The target is a bacterial MmcQ/YjbR family DNA-binding protein.

Target sequence: MTLLQDVLDHARRLPGVREDFPFDFETLTLKVGGKIFLLTSLRADPVRLNLKCDPERALELRARYPDHVLPGYHMNKRHWNTLVLDGTLPRALVEELIDHSYARVLAGLPRRVRAALARGVEEGEAE

Starting antibody Fv, with heavy (HC) and light (LC) chains each numbered sequentially: VH: EVQLVQSGAEVKKPGSSVKVSCKASGGSFSKHAISWVRQAPGQGLEWMGGINPLFDFINYAQKFQGRVTITADESTSTAYMELSSLRSEDTAVYYCARQQGFFDPELSSWGQGTLVTVSS VL: NFMLTQPHSVSESPGKTVTISCTRSSGSFRGNDFYWYQQRPGSAPTTVIYRNNKRPSGVPDRFSGSIDSSSNSASLTISGLKTEDEADYYCQSADDVNSPVVFGGGTKLTVL

Predicted complex (target, then binder):
Amino acid sequence: MTLLQDVLDHARRLPGVREDFPFDFETLTLKVGGKIFLLTSLRADPVRLNLKCDPERALELRARYPDHVLPGYHMNKRHWNTLVLDGTLPRALVEELIDHSYARVLAGLPRRVRAALARGVEEGEAE
Amino acid sequence: EVQLVQSGAEVKKPGSSVKVSCKASGGSFSKHAISWVRQAPGQGLEWMGGINPLFDFINYAQKFQGRVTITADESTSTAYMELSSLRSEDTAVYYCARQQGFFDPELSSWGQGTLVTVSS
Amino acid sequence: NFMLTQPHSVSESPGKTVTISCTRSSGSFRGNDFYWYQQRPGSAPTTVIYRNNKRPSGVPDRFSGSIDSSSNSASLTISGLKTEDEADYYCQSADDVNSPVVFGGGTKLTVL
Repeated sequence: MTLLQDVLDHARRLPGVREDFPFDFETLTLKVGGKIFLLTSLRADPVRLNLKCDPERALELRARYPDHVLPGYHMNKRHWNTLVLDGTLPRALVEELIDHSYARVLAGLPRRVRAALARGVEEGEAE
Repeated sequence: EVQLVQSGAEVKKPGSSVKVSCKASGGSFSKHAISWVRQAPGQGLEWMGGINPLFDFINYAQKFQGRVTITADESTSTAYMELSSLRSEDTAVYYCARQQGFFDPELSSWGQGTLVTVSS
Repeated sequence: NFMLTQPHSVSESPGKTVTISCTRSSGSFRGNDFYWYQQRPGSAPTTVIYRNNKRPSGVPDRFSGSIDSSSNSASLTISGLKTEDEADYYCQSADDVNSPVVFGGGTKLTVL
């Protein structure tokens, strides 16, 4: 099992996650409520993830891990980081940052969209 | 295939501003970065900056910081580049170009170019 | 912050082979992503090599690209030169960490 597969398996278990290739066949995106919360290149080595983050936390992470938490590649650098996954960042931290990105994007969705996602989860569990 | 069509040639006086438009058709506009590249007569290609509205991404080359403004209008699939405080050295053909992929920096589609002449 | 250096001009006879170099000045080498563009007078550039050594559809196989990681450089090779190959050639690279688009200074190819 590759490091990328482990990371994606974690992200795919989050409620309402959809995969898409909106840019090209080498850029995998994961969305919730139609909005991207994770981007990765299927070709990059080491693995790189673009994740949304609270601005203050993003700055703290970049200061602590200056070689592995970078300003978001081709994204708003206040709100996005690029994580370099060469084995140095603890896996628990990477998974937490995926959860954080998902939560930030979810919180920014219209209330109707959030409610529909919650109903979809409840209905799936009843099945 | 995406086609990029730019606004027509302009003649400007020193100290003024120019705004060049770049309209995309035949593909998704907001998903890919649009770059602006200029070329003075007899000179090489010079990247000025780029925009991807989907991620609120704007990046300017240091040489042009403070004089260039790049914007986009998603409703019209049009990017704009405005260069202020024009000098004779700004006489060039200005190209817009679309980045092939999100992580792939190839500029795979180019507009036809817009000649901007700065003369007194 | 790096620069790409190309020779200002090269020339060679029809049927011969020419190689145009592109050297990154400094900074860490990250990947091997070099791109090559052909520009004829009065026209926008077009891609002839992408991702170091790949050709777009419609580009003749006499165009090839290579890299040399030890010297932080790339080369465009054109074999069997034809007069229609006379053009300006630009290399491009980017740093996947800092992401500015950087062009080489360009090389004028003359086919004598």

All structures and binding changes described here are computational predictions, not experimental observations.

HC D56 hydrogen-bonds to target N76, and HC F103 rests against target T27, T40, S41 and Y73. What does HC D56P/F103G do?

Result: The pair is predicted to be very harmful, and the starting design remains the running best. The mutant cannot be placed reliably on the target. Losing the aromatic ring is a plausible cause, but either substitution could also reshape its loop.

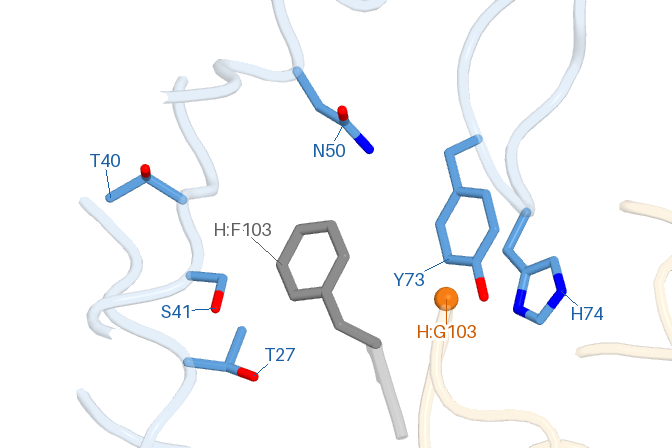
HC F103G laid onto the earlier pose near target T27, T40, S41 and Y73, with the old side chain gray, the new one orange and target residues blue. Here and below, any dashes link polar atoms that lie close in one sampled model; only those that persist from model to model count as bonds in the text.

HC F57 lies against target H74 and M75. Target R48 sits near the like-charged LC R30 and forms a salt bridge with LC D96. How does HC F57M with LC R30E/D96W fare?

Result: This is a far poorer predicted binder, with no dependable binding geometry. Giving up a ring and a salt bridge may outweigh any relief of charge repulsion.

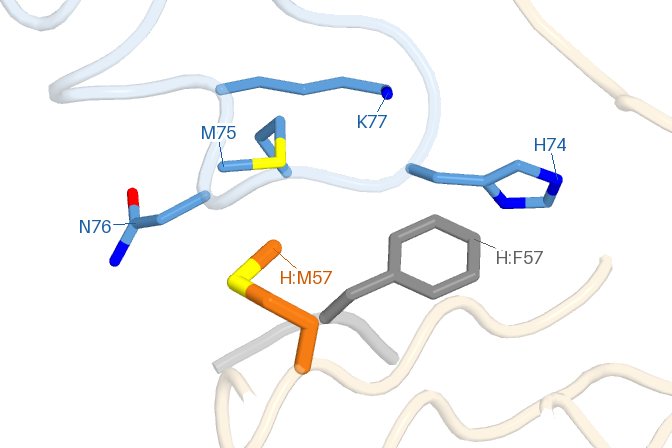
HC F57M beside target H74, M75, N76 and K77.

HC G101 only grazes target D24, while LC D96 pairs with target R48. What follows from HC G101R with LC D96E?

Result: The calculation favors this mutant, which becomes the running best. HC R101 leans on target D24, and the longer LC E96 keeps the salt bridge. Elsewhere, HC Q100 gains a hydrogen bond to the target F23 backbone, and HC F55 reaches target W80. Added contact with the charge pair intact may explain the gain, though neither substitution is tested alone.

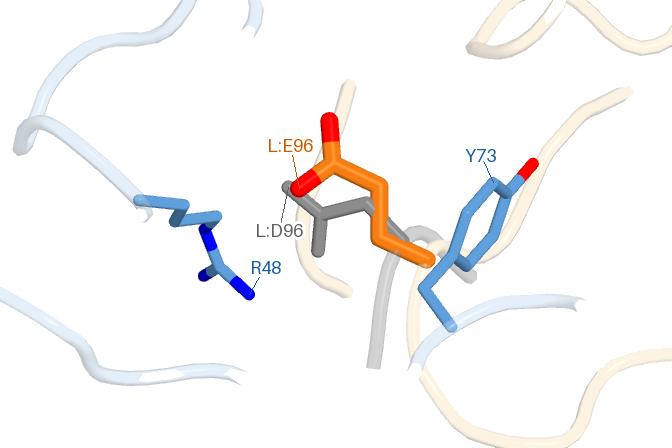
LC D96E beside target R48 and Y73.

HC Q100 now bonds to the target F23 backbone, and LC D33 forms a salt bridge with target R43. What is the effect of HC Q100D with LC D33Y?

Result: The combination is predicted to be deleterious and is dropped. HC D100 merely brushes target F23 and D24, LC Y33 finds no lasting partner, and LC R51 no longer rests on target R43. The cost probably lies in polar contacts that go unreplaced.

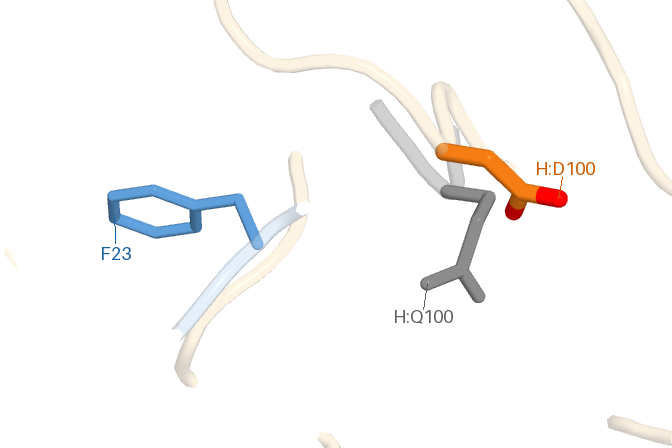
HC Q100D beside target F23.

HC L54 touches target F23, HC F103 covers target T27, T40, S41 and Y73, and LC R51 forms a salt bridge with target E26. How does HC L54H/F103P with LC R51P compare?

Result: A much weaker binder is expected, and the running best stands. No trustworthy complex emerges. The prolines remove interacting side chains and may distort their loops, so little can be concluded about HC H54.

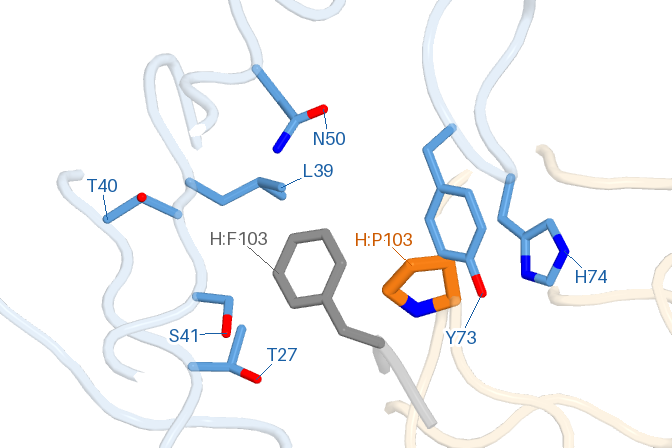
HC F103P laid onto the earlier pose near target T27, T40, S41 and Y73.

HC K31 lies against target P22 and F23, HC N52 has no stable contact, and HC Q99 now only skims target H74. What happens with HC K31N/N52M/Q99E?

Result: Together they are predicted to be beneficial, and all are carried forward. HC N31 hydrogen-bonds to the target P22 backbone, HC M52 spans target F23 and H74, and HC E99 hydrogen-bonds to that same histidine. Fuller engagement of these target rings seems to outweigh losses that include the backbone bond between HC F55 and target N76.

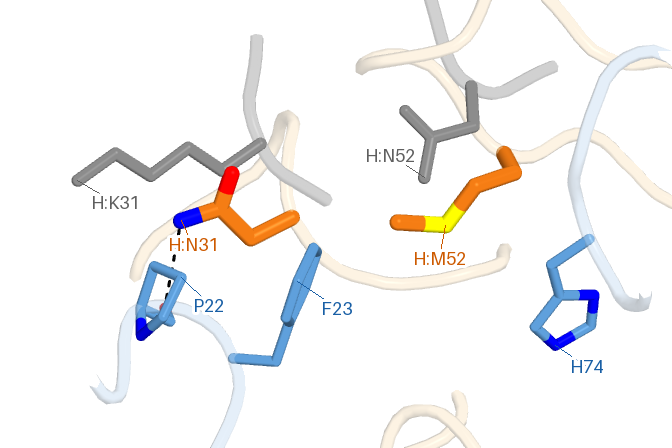
HC K31N/N52M beside target P22, F23 and H74.

HC L54 still touches target F23, while neither LC D33 nor LC K54 holds a steady contact in the running best. What does HC L54H with LC D33Y/K54E bring?

Result: This better predicted binder becomes the running best. HC H54 stays on target F23, and LC Y33 settles against target A44 and hydrogen-bonds to the target D45 backbone. HC H32 also gains a bond to the target F23 backbone. LC E54 has no stable partner, so contacts do not explain its role. The tyrosine may contribute, but it made no such contacts in the earlier mutant with HC Q100D, suggesting that context matters.

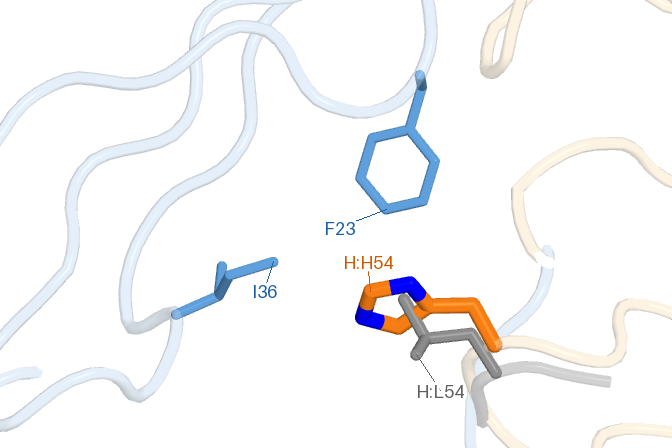
HC L54H beside target F23 and I36.

HC H32 bonds to the target F23 backbone, and HC F102 nestles among target F23, T27, L39 and H74. LC R30 now forms a salt bridge with target D67, touches target L70 and bonds through its backbone to target R48. How does HC H32K/F102L with LC R30K fare?

Result: It is strongly disfavored by the calculation. HC K32 keeps the hydrogen bond, but HC L102 loses target T27 and L39, and LC K30 scarcely reaches target R48 and D67. Preserving hydrophobicity or charge is apparently not enough when shape and reach change.

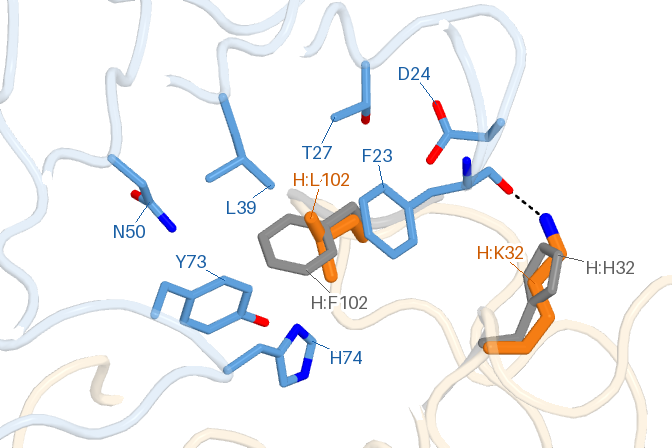
HC H32K/F102L near target F23, T27, L39 and H74.

HC M52 spans target F23 and H74, HC R101 leans on target D24, and LC N32 grazes target R48. What comes of HC M52D/R101Y with LC N32H?

Result: The set is predicted to be highly deleterious. HC D52 hydrogen-bonds to target H74, HC Y101 touches target D24 and E26, and LC H32 stays marginal. LC contacts with target R48, L70 and Y73 are also lost. Removing the methionine's packing, and a positive charge near acidic target residues, may both hurt.

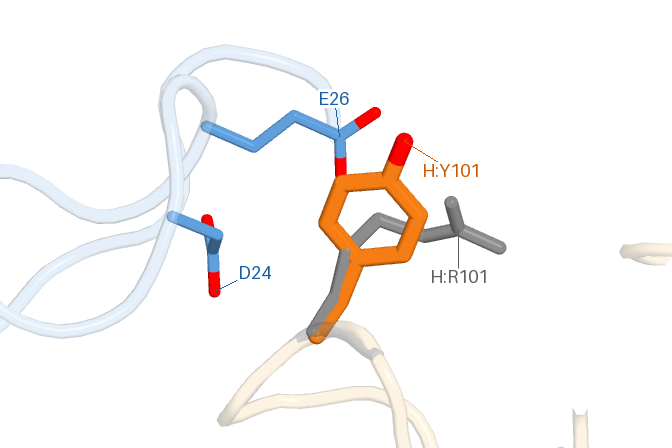
HC R101Y beside target D24 and E26.

HC N31, HC H32 and LC Y33 hydrogen-bond to the target backbone at P22, F23 and D45, respectively. What does HC N31K/H32G with LC Y33D do?

Result: The mutant is expected to be a weaker binder. HC K31 still touches target F23, but HC G32 and LC D33 make no persistent contact. Losing the bonds to the target backbone is the likely cost.

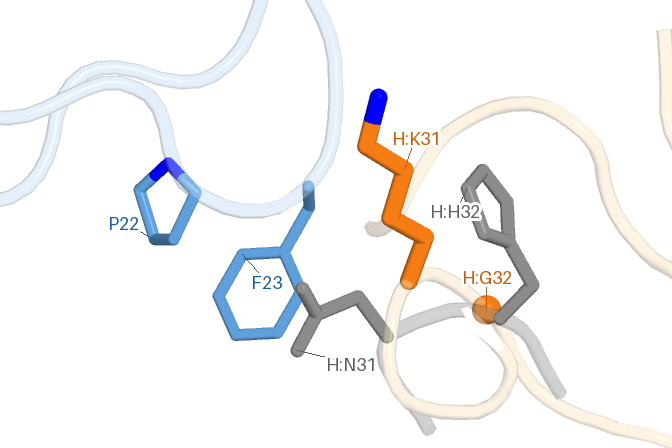
HC N31K/H32G beside target P22 and F23.

HC F102 sits among target F23, T27, L39 and H74, and LC Y33 engages target A44 and D45. How does HC F102M with LC Y33F compare?

Result: It is a much poorer predicted binder. HC M102 misses target L39, and LC F33, lacking the hydroxyl, only brushes target D45. The HC H32 hydrogen bond and LC R30 salt bridge also disappear. Either substitution could be responsible.

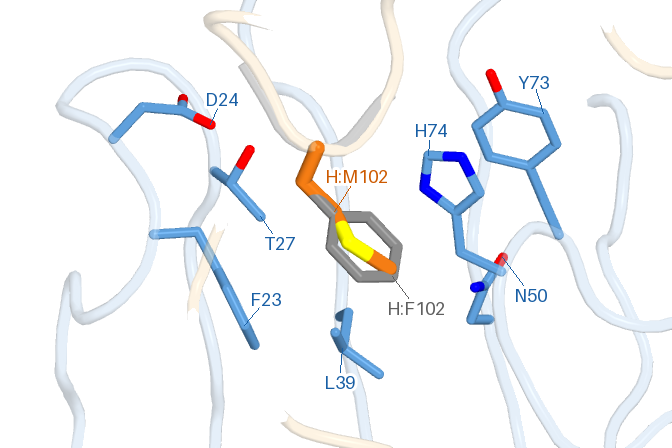
HC F102M among target F23, T27, L39 and H74.

HC H32 bonds to the target F23 backbone, HC M52 touches target F23 and H74, and LC Y33 meets target A44 and D45. What about HC H32Y/M52I with LC Y33D?

Result: The calculation strongly disfavors it. HC Y32 loses the hydrogen bond, and HC I52 retains only target H74. LC D33 forms a salt bridge with target R43, which apparently cannot offset a looser hold on target F23 and the loss of the LC tyrosine.

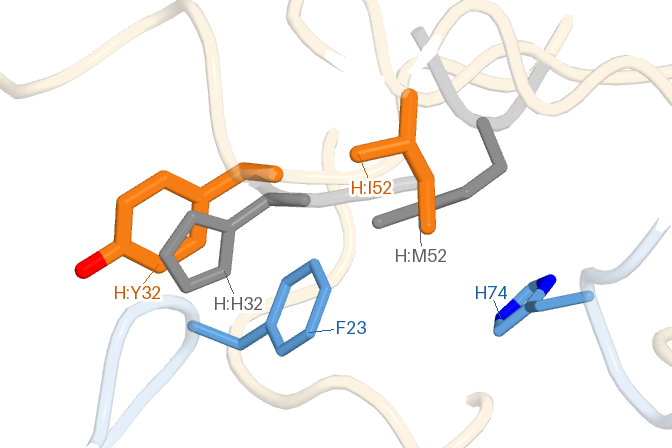
HC H32Y/M52I beside target F23 and H74.

HC F57 lies along target H74, M75 and K77, and HC E99 bonds to target H74. HC F103 now covers target T27, L39, T40, S41, R48 and N50. What is the effect of HC F57Y/E99L/F103I?

Result: These substitutions are predicted to be very harmful together. The pose is too uncertain to read contacts from. Leucine cannot supply the glutamate's hydrogen bond, and isoleucine may cover the patch less well than a flat ring.

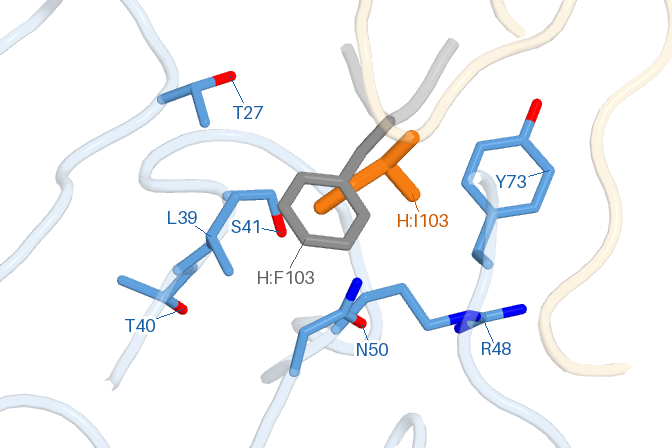
HC F103I laid onto the earlier pose near target T27, L39, T40, S41, R48 and N50.

HC A33 hardly reaches target H74, while LC R30 engages target R48, D67 and L70. What follows from HC A33E with LC R30H?

Result: A weaker binder is expected. HC E33 touches and hydrogen-bonds to target H74, but HC M52 loses its contact there, and LC H30 only skims target R48. The new bond probably fails to repay the lost salt bridge and packing.

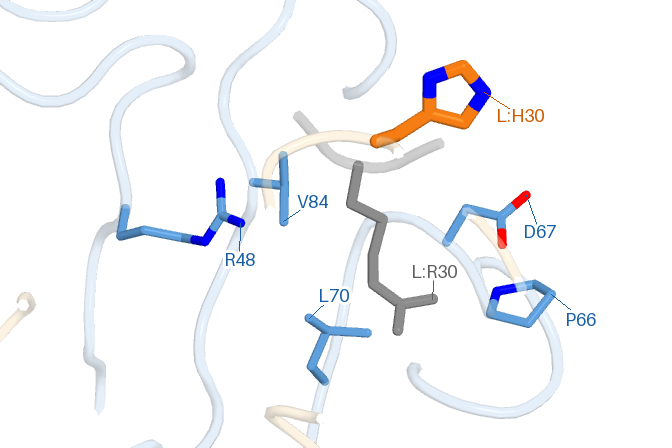
LC R30H near target R48, D67 and L70.

HC F57 touches target H74, M75 and K77, and HC Q100 now grazes target F23 and D24. HC F102 meets target F23, T27, L39 and H74, while its backbone bonds to target D24 and H74. How does HC F57L/Q100N/F102M fare?

Result: This is a far poorer predicted binder, so the running best is unchanged. HC L57 loses target K77, HC N100 stays peripheral, and HC M102 loses target L39 and the bond to target H74. The LC R30 salt bridge also goes. Replacing the aromatic rings plausibly loosens the fit.

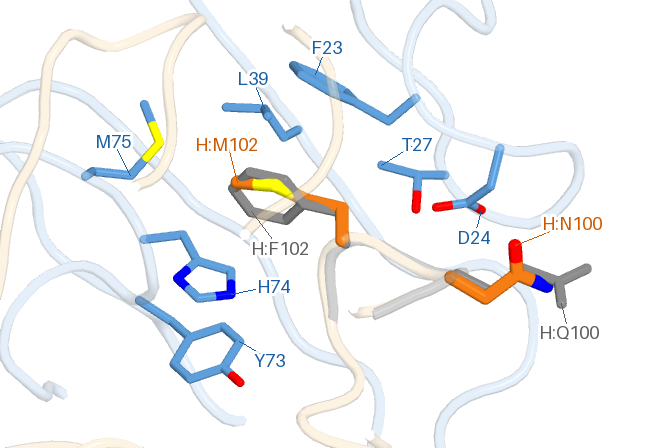
HC Q100N/F102M near target F23, D24, T27, L39 and H74.

The overall best design carries HC K31N/N52M/L54H/Q99E/G101R and LC D33Y/K54E/D96E, and is a far better predicted binder than the starting antibody.

Final sequence: VH: EVQLVQSGAEVKKPGSSVKVSCKASGGSFSNHAISWVRQAPGQGLEWMGGIMPHFDFINYAQKFQGRVTITADESTSTAYMELSSLRSEDTAVYYCAREQRFFDPELSSWGQGTLVTVSS VL: NFMLTQPHSVSESPGKTVTISCTRSSGSFRGNYFYWYQQRPGSAPTTVIYRNNERPSGVPDRFSGSIDSSSNSASLTISGLKTEDEADYYCQSADEVNSPVVFGGGTKLTVL

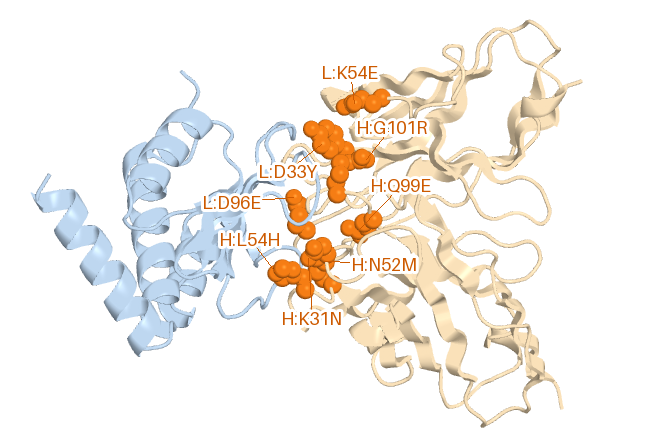
The whole final complex, with the target pale blue, the binder pale orange and side chains that differ from the start as orange spheres.

Because substitutions always come in groups, preferences at single positions are inferences. The predictions favor an aromatic core, with HC F102 against target F23, T27, L39 and H74, HC F103 over the target strand at L39 to S41, and HC F57 and the never-varied HC F55 around target M75. A flexible, nonpolar HC M52 links target F23 and H74, and HC H54 also meets target F23.

Around this core, they favor side chains that hydrogen-bond to the target backbone (HC N31, HC H32 and LC Y33) or to target H74 (HC E99). They also favor complementary charges: HC R101 by target D24, LC R51 by target E26, LC R30 by target D67 and LC E96 by target R48. They disfavor mutants that replace the core phenylalanines, even with other hydrophobic residues, that exchange LC R30 or HC M52, or that put proline or glycine at contacting loop positions.